# Side-chain substitutions in a nanobody designed against a hydrogenase maturation protease

The target is a hydrogenase maturation protease from Pseudomonadota.

Target sequence: MDTAIICVGNALIPGDDLGHRVYEFLAGQAIPGGVVVIDGGLKGIDLLPLVEGRKRVVFVDAVAGFGPPGEVVILDRETAASGAGPYDHGAGLPYLLRLLPFVCETPVPECLVVGAEGPAHPSVVRATATASLEVAIHGCS

Starting nanobody, numbered sequentially along the chain: QLQLVESGGGLVQAGGSMRLSCAASRNIRGYLMGWHRQAPGKQRELVAKIFLSSTDYADSVKGRFTISRDNTKNTVYLQMNSLKVEDTAVYYCAAQALATKETYWGQGTQVTVSS

Predicted starting complex, target first:
Amino acid sequence: MDTAIICVGNALIPGDDLGHRVYEFLAGQAIPGGVVVIDGGLKGIDLLPLVEGRKRVVFVDAVAGFGPPGEVVILDRETAASGAGPYDHGAGLPYLLRLLPFVCETPVPECLVVGAEGPAHPSVVRATATASLEVAIHGCS
Amino acid sequence: QLQLVESGGGLVQAGGSMRLSCAASRNIRGYLMGWHRQAPGKQRELVAKIFLSSTDYADSVKGRFTISRDNTKNTVYLQMNSLKVEDTAVYYCAAQALATKETYWGQGTQVTVSS
Repeated sequence: MDTAIICVGNALIPGDDLGHRVYEFLAGQAIPGGVVVIDGGLKGIDLLPLVEGRKRVVFVDAVAGFGPPGEVVILDRETAASGAGPYDHGAGLPYLLRLLPFVCETPVPECLVVGAEGPAHPSVVRATATASLEVAIHGCS
Repeated sequence: QLQLVESGGGLVQAGGSMRLSCAASRNIRGYLMGWHRQAPGKQRELVAKIFLSSTDYADSVKGRFTISRDNTKNTVYLQMNSLKVEDTAVYYCAAQALATKETYWGQGTQVTVSS
């Protein structure tokens, strides 16, 4: 699969479970050919084998500081990597994104982060999932 | 919290072209962006909308107007070609959040098409 949607975050922490809830939502949907949906959980740097060799990776994660709670945002790698975020999980997604140019043996895929701040209400989960599929299929140029 | 500022309006002769710009105060990639217009004595109507790579147009402007965006500048454009007197209106930029349906509006820019 040339494109992956990798859902990340801690399913047990309110406010950090958006990725997991989007994964569950997408598991019930018909997924376009060429796209794989992955439950990335808390793998951190262990996500690297799932990223390498792809053309595009869409990460789904709870984010903060990019818009009001509940409003879906789409970030490029540079923007997402430049911030440690309000929730610094140590080896979290921003750290992985900063490391990719140094540790990735293949060309770094086009990476985008789709997410929202705040509780993962069903409407936010659905909107985030929809945006993630659109970005996976069409890119964000 | 999201502020939108339109520019590029003015006077143009029928058959001419004009490009409107809408500068946003932050990242607009996750929003349904749109141009609306309101002619004197008329209700505000949707002209064009864009979400990611998907665009849609009012029938009255199809083939003449093009909505586009530059994500590096957080800016949405409306290229208006083959302008008609009937296109005279105040043009408004709008951004709609998908989950909450919250809609943010600019203050508008006047477009006047003279014969």

All structures and outcomes here are computed, and none has been tested in the laboratory.

## Candidate 1

Changing the nanobody's Arg29 to His and Tyr104 to Arg makes predicted binding much weaker. In the parent sequence, Arg29 of CDR1 lies against target Ile74 and Cys140, while Tyr104 of CDR3 hydrogen-bonds to target Glu71. The candidate has no reliably modelled complex, so its contacts are unknown.

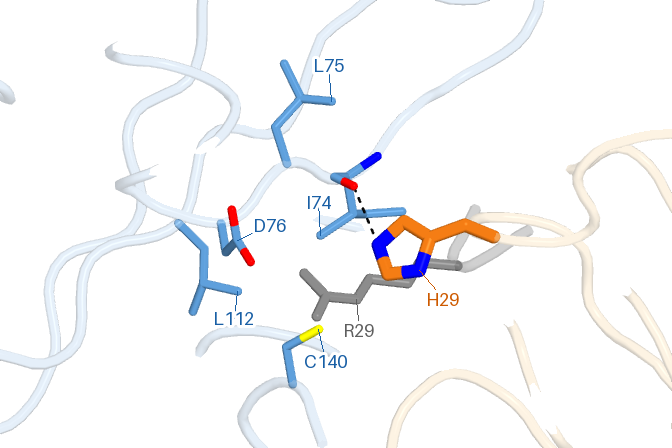
Arg29 to His near target Ile74, Asp76 and Cys140, with the old side chain gray, the new one orange and target residues blue. Only one of the repeated predictions is pictured each time, with dashes for its possible hydrogen bonds; the text goes by what most predictions agree on, which may be fewer bonds.

## Candidate 2

With Leu52 to Phe in CDR2, the nanobody is predicted to bind worse. Leu52 rests on Glu134 and Val135 of a target helix. An aromatic ring may be too bulky there, although the new binding geometry is too uncertain to confirm this.

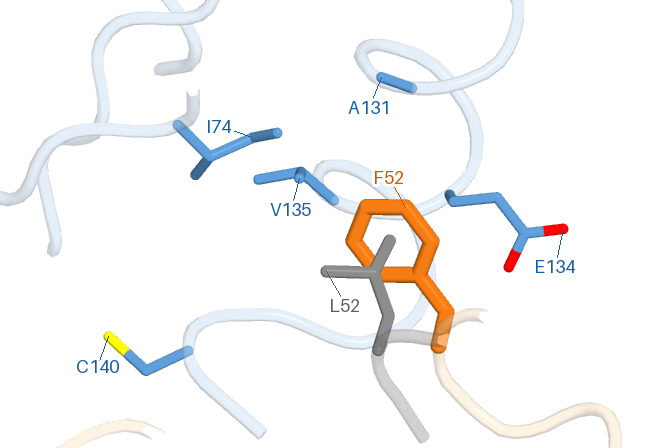
Leu52 to Phe beside target Glu134, Val135 and Cys140.

## Candidate 3

Arg29 to Trp, Phe51 to Val and Ala99 to Val are together strongly disfavored by the calculation. They alter all three binding loops, at contacts with target Ile74 and Cys140, Ala131, and Val124, respectively. No dependable pose emerges, and the loss cannot be assigned to one substitution.

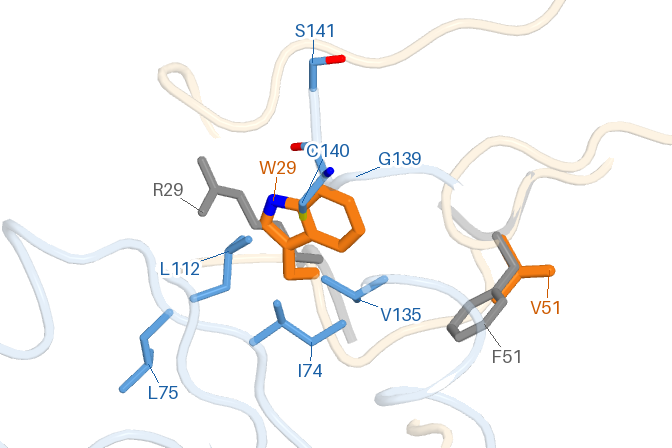
Arg29 to Trp and Phe51 to Val, overlaid on the parent's pose, with target Ile74, Val135 and Cys140.

## Candidate 4

Combining Tyr31 to Trp, Leu98 to Ile and Tyr104 to Asn is expected to hurt greatly. Both parent tyrosines hydrogen-bond to target Glu71, whereas Leu98 only grazes target Ala127. Disturbing two partners of Glu71 may be costly, but the candidate cannot be placed well enough to tell.

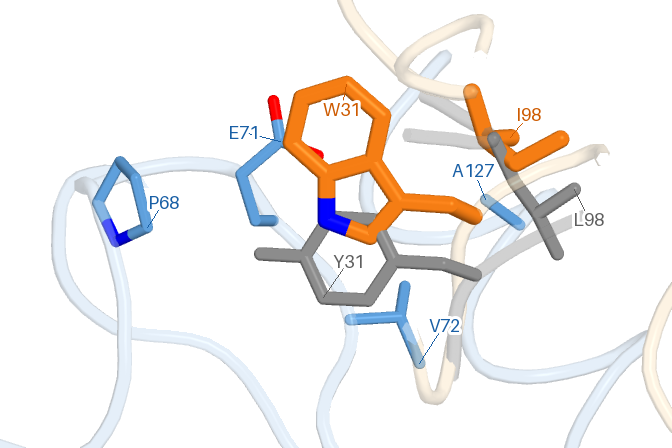
Tyr31 to Trp and Leu98 to Ile, with target Glu71, Val72 and Ala127.

## Candidate 5

Predicted binding is far weaker with Arg29 to Phe and Tyr31 to Phe. CDR1 gives up a positive charge beside target Ile74 and Cys140, along with a hydroxyl that bonds to target Glu71. The resulting complex is uncertain, and the two effects cannot be separated.

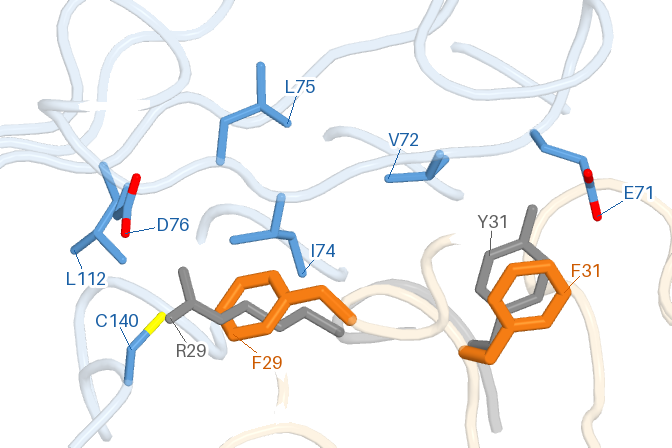
Arg29 to Phe and Tyr31 to Phe near target Glu71, Ile74 and Cys140.

## Candidate 6

The calculation heavily disfavors Arg29 to Gln with Gly30 to Lys. In the parent, Arg29 leans on target Ile74 and Cys140, and Gly30 brushes target Val72 and Ile74. Replacing glycine could crowd this surface or restrict the loop's backbone, though no trustworthy pose is available to show either.

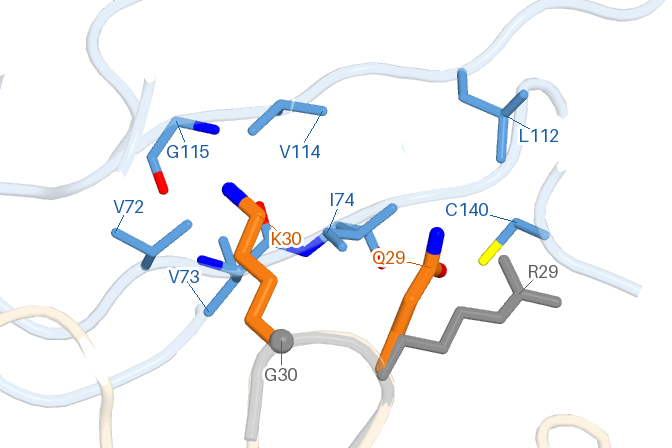
Arg29 to Gln and Gly30 to Lys, overlaid on the parent's pose, near target Val72, Ile74 and Cys140.

## Candidate 7

A nanobody carrying Arg26 to Lys, Arg29 to Ile and Phe51 to Trp is predicted to bind worse. Parent Arg26 forms a salt bridge with target Glu71, and lysine keeps the charge with less reach. The other substitutions reshape side chains facing target Ile74 and Ala131. With the new interface unresolved, the cause remains open.

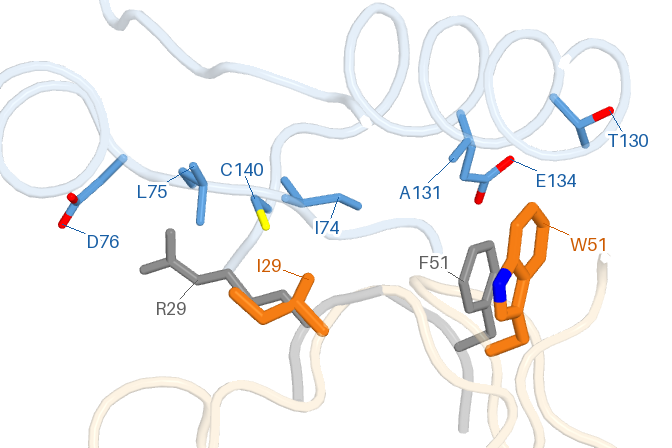
Arg29 to Ile and Phe51 to Trp, with target Ile74, Ala131 and Cys140.

## Candidate 8

Asn27 to His with Glu102 to Arg weakens predicted binding. Asn27 in CDR1 hydrogen-bonds to the backbone of Ile74 in a target strand, whereas histidine merely skims target Leu75 and Thr79. CDR3 position 102 hardly meets target Glu71 with either side chain. The lost backbone bond is therefore a plausible cause, and the starting nanobody remains the parent sequence.

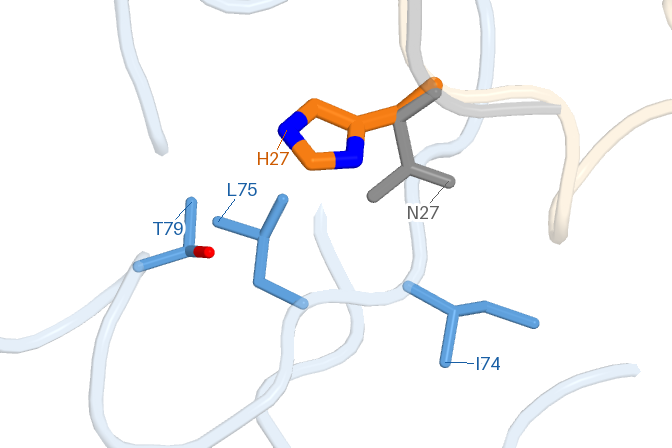
Asn27 to His beside target Ile74, Leu75 and Thr79.

## Candidate 9

With Tyr31 to Phe, Leu52 to Val and Ser53 to Lys, predicted binding is much stronger, and this candidate becomes the parent sequence. Ser53 scarcely reaches target His138, but the longer lysine lies against it and hydrogen-bonds to its backbone. Val52 keeps the contacts with target Glu134 and Val135 and adds Cys140. Phe31 still rests on target Glu71, without the hydrogen bond.

Elsewhere, binder Ser54 gains a hydrogen bond to target Glu134, and Leu98 settles against target Ala127 and Thr130, while binder Ala97 and Tyr104 lose their hold on Glu71. Closer engagement of the target helix appears to outweigh the losses at Glu71, although this comparison cannot divide the credit among the substitutions.

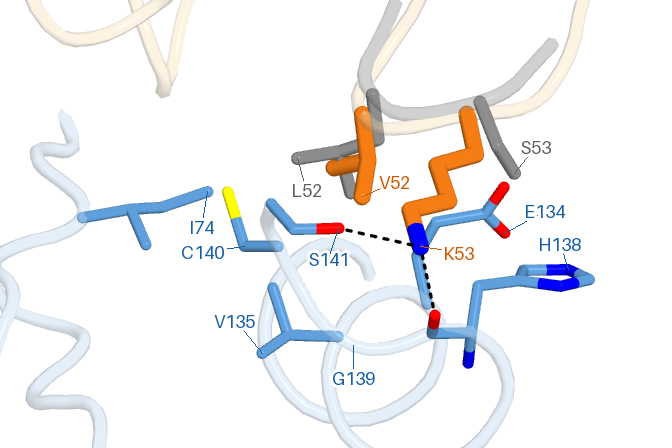
Leu52 to Val and Ser53 to Lys near target Glu134, Val135, His138 and Cys140.

## Candidate 10

Phe31 to Ser with Lys53 to Tyr is predicted to bind far worse. Tyr53 spreads along target residues His138 to Ser141 and bonds to the backbones of Gly139 and Cys140. However, Ser31 loses the ring's packing against target Glu71, and binder Arg29 loses the salt bridge it makes with target Asp76 in the parent. Added contacts in one loop need not repay losses in another.

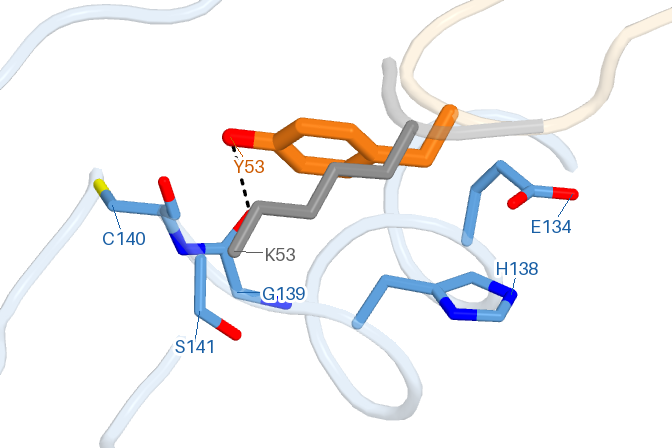
Lys53 to Tyr beside target His138, Gly139, Cys140 and Ser141.

## Candidate 11

On its own, Phe51 to Leu is strongly disfavored by the calculation. The CDR2 ring lies against target Ala131 and Glu134, but with leucine the nanobody adopts a different pose, in which residue 51 meets target Cys140. A flat ring over the small alanine may help to position the binder on the helix.

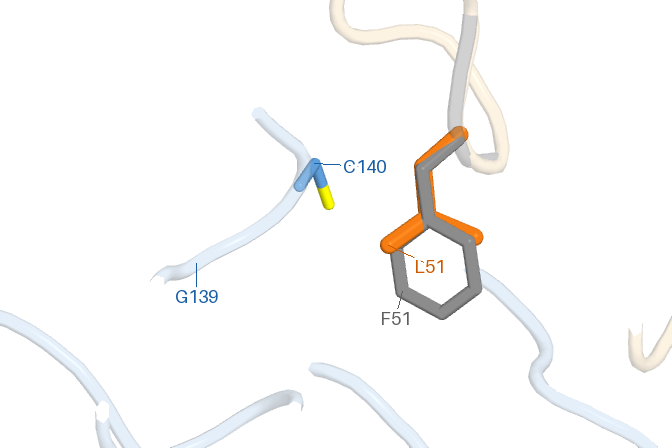
Phe51 to Leu, with the parent overlaid on the new pose, near target Gly139 and Cys140.

## Candidate 12

Arg26 to Lys and Ala99 to Pro are together expected to hurt substantially. Arg26 pairs with target Glu71, and Ala99 in CDR3 sits against target Val124. Lysine may form a poorer salt bridge, or proline may distort the loop, but the modelled complex is too uncertain to decide.

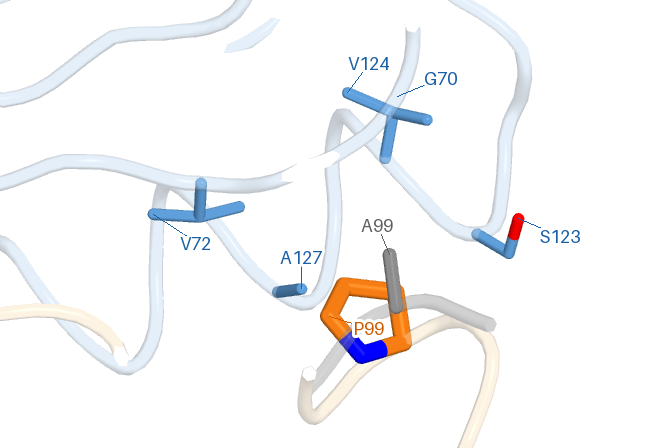
Ala99 to Pro, overlaid on the parent's pose, near target Ser123, Val124 and Ala127.

## Candidate 13

Ile28 to Val strengthens predicted binding and is carried into the parent sequence. Neither side chain at this CDR1 position touches the target consistently, so contacts do not explain the gain. An indirect effect on loop shape is possible.

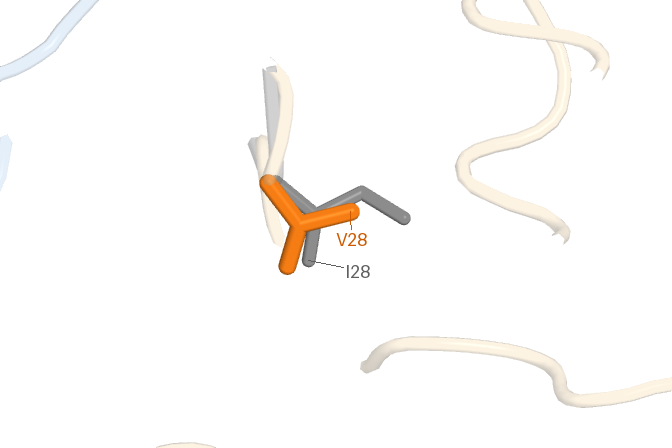
Ile28 to Val, with no target residue close enough to be drawn.

## Candidate 14

Returning Val52 to Leu makes predicted binding much weaker. Leucine still meets target Glu134 and Val135 but misses Cys140, and binder Ser54 loses its hydrogen bond to Glu134. This isolates a preference for valine. Together with Candidate 2, it suggests that larger side chains keep CDR2 from seating closely on the helix.

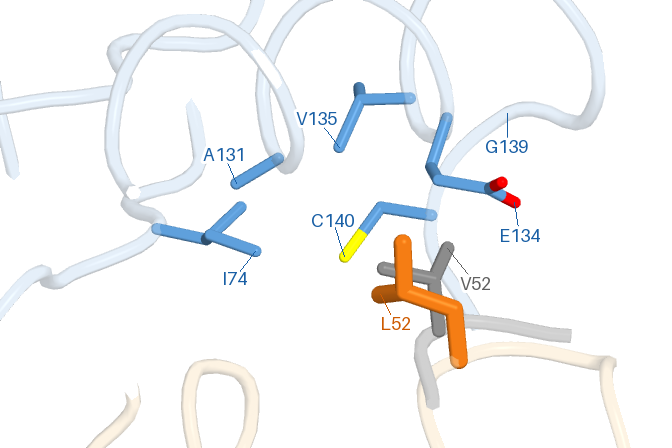
Val52 to Leu beside target Glu134, Val135 and Cys140.

## Candidate 15

Pairing Phe51 to Tyr with Lys53 to His gives a nanobody predicted to bind much worse. Tyr51 retains the contacts with target Ala131 and Glu134. His53 still touches target His138 but bonds to the backbone of Gly139 instead, and binder Val52 loses contact with target Cys140. Either the added hydroxyl or the loss of lysine's reach and charge could be responsible.

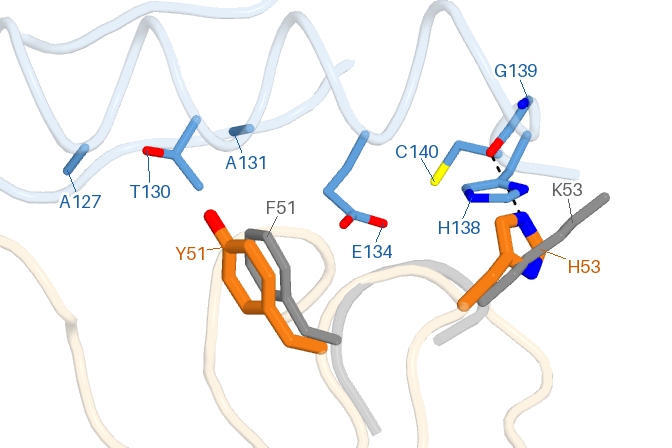
Phe51 to Tyr and Lys53 to His near target Ala131, Glu134, His138 and Gly139.

## Candidate 16

The calculation strongly disfavors Ser54 to Gln combined with Tyr104 to Trp. Serine's hydrogen bond to target Glu134 gives way to glancing contacts with Glu134 and His138, and binder Val52 again parts from target Cys140. Tyr104 is already marginal at the interface, and tryptophan finds no consistent partner. The contacts point toward position 54, although its effect is not isolated.

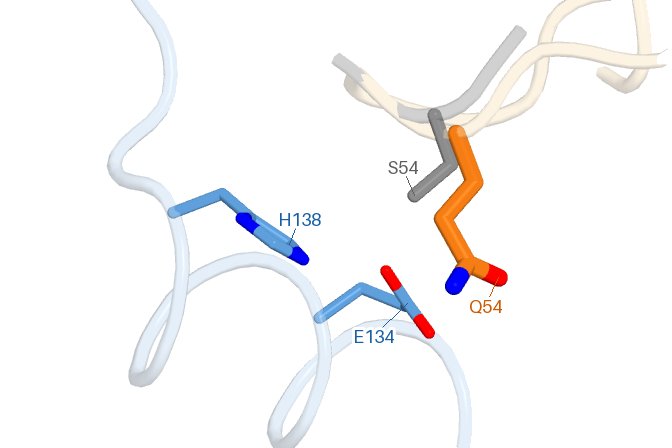
Ser54 to Gln beside target Glu134 and His138.

## Candidate 17

Arg29 to Trp with Thr100 to Ser is expected to help, and both enter the parent sequence. Tryptophan gives up arginine's salt bridge to target Asp76 but lies across Ile74, Asp76 and Cys140. In CDR3, Ser100 loses only a faint contact with target Gly70.

The broad indole ring may suit this partly nonpolar patch, although neither substitution is tested alone, and Trp29 also occurs in the disfavored Candidate 3. Binder Val52 loses its contact with target Cys140 here too, so that contact seems dispensable.

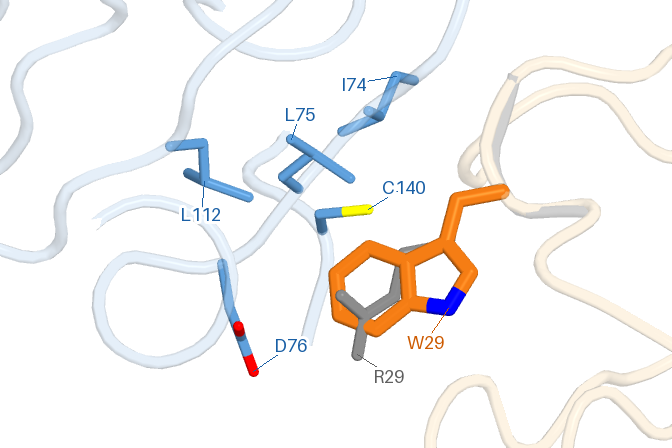
Arg29 to Trp near target Ile74, Asp76 and Cys140.

## Candidate 18

In this parent sequence, Phe51 to Leu again gives weaker predicted binding. Leucine keeps the contact with target Glu134 but loses Ala131, supporting the inference that the ring covers this face of the helix better. Phe51 is retained.

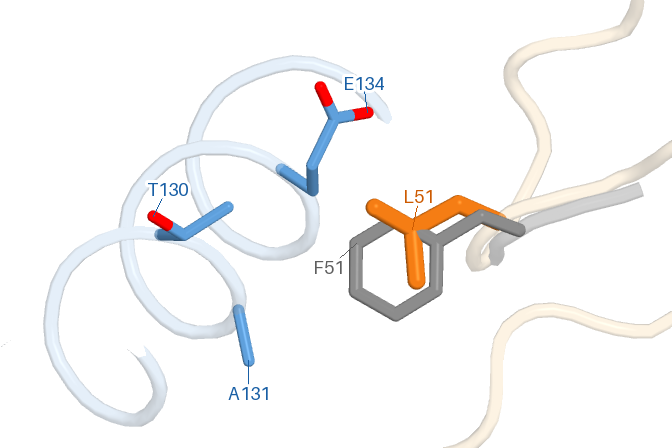
Phe51 to Leu beside target Thr130, Ala131 and Glu134.

## What the predictions favor

The best design overall is Candidate 17, which is predicted to bind far better than the starting nanobody and has a confidently modelled interface. It carries Ile28 to Val, Arg29 to Trp, Tyr31 to Phe, Leu52 to Val, Ser53 to Lys and Thr100 to Ser.

Final sequence: QLQLVESGGGLVQAGGSMRLSCAASRNVWGFLMGWHRQAPGKQRELVAKIFVKSTDYADSVKGRFTISRDNTKNTVYLQMNSLKVEDTAVYYCAAQALASKETYWGQGTQVTVSS

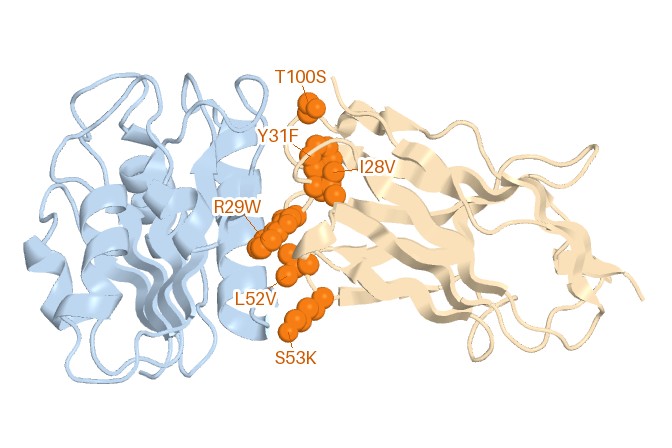
The final complex, with the target pale blue, the binder pale orange and side chains that differ from the start as orange spheres.

Against the target helix, the predictions favor a closely fitted CDR2. Single substitutions support phenylalanine at 51, over target Ala131 and Glu134, and compact valine at 52, against Glu134 and Val135. Combined substitutions suggest a short hydrogen-bond donor at 54 for target Glu134, and lysine at 53, which in the final model bonds to the backbones of target His138 and Ser141. Binder Leu98 and Ala99 extend the nonpolar packing to target Ala127 and Val124.

Along the target's strand and neighboring loops, the favored design surrounds Glu71 with a salt bridge from Arg26 and the ring of Phe31, and covers Ile74, Asp76 and Cys140 with Trp29. Binder Asn27 and framework Asn71 hydrogen-bond to the target backbone at Ile74 and Cys140, respectively. Valine is preferred to isoleucine at binder position 28 despite making no lasting contact.

The predictions argue against leucine at 51 and against leucine or phenylalanine at 52. More tentatively, because these substitutions come in groups, they discourage removing the ring at 31, placing lysine at 30 or proline at 99, and disturbing the polar contacts of binder positions 26, 27, 53 and 54.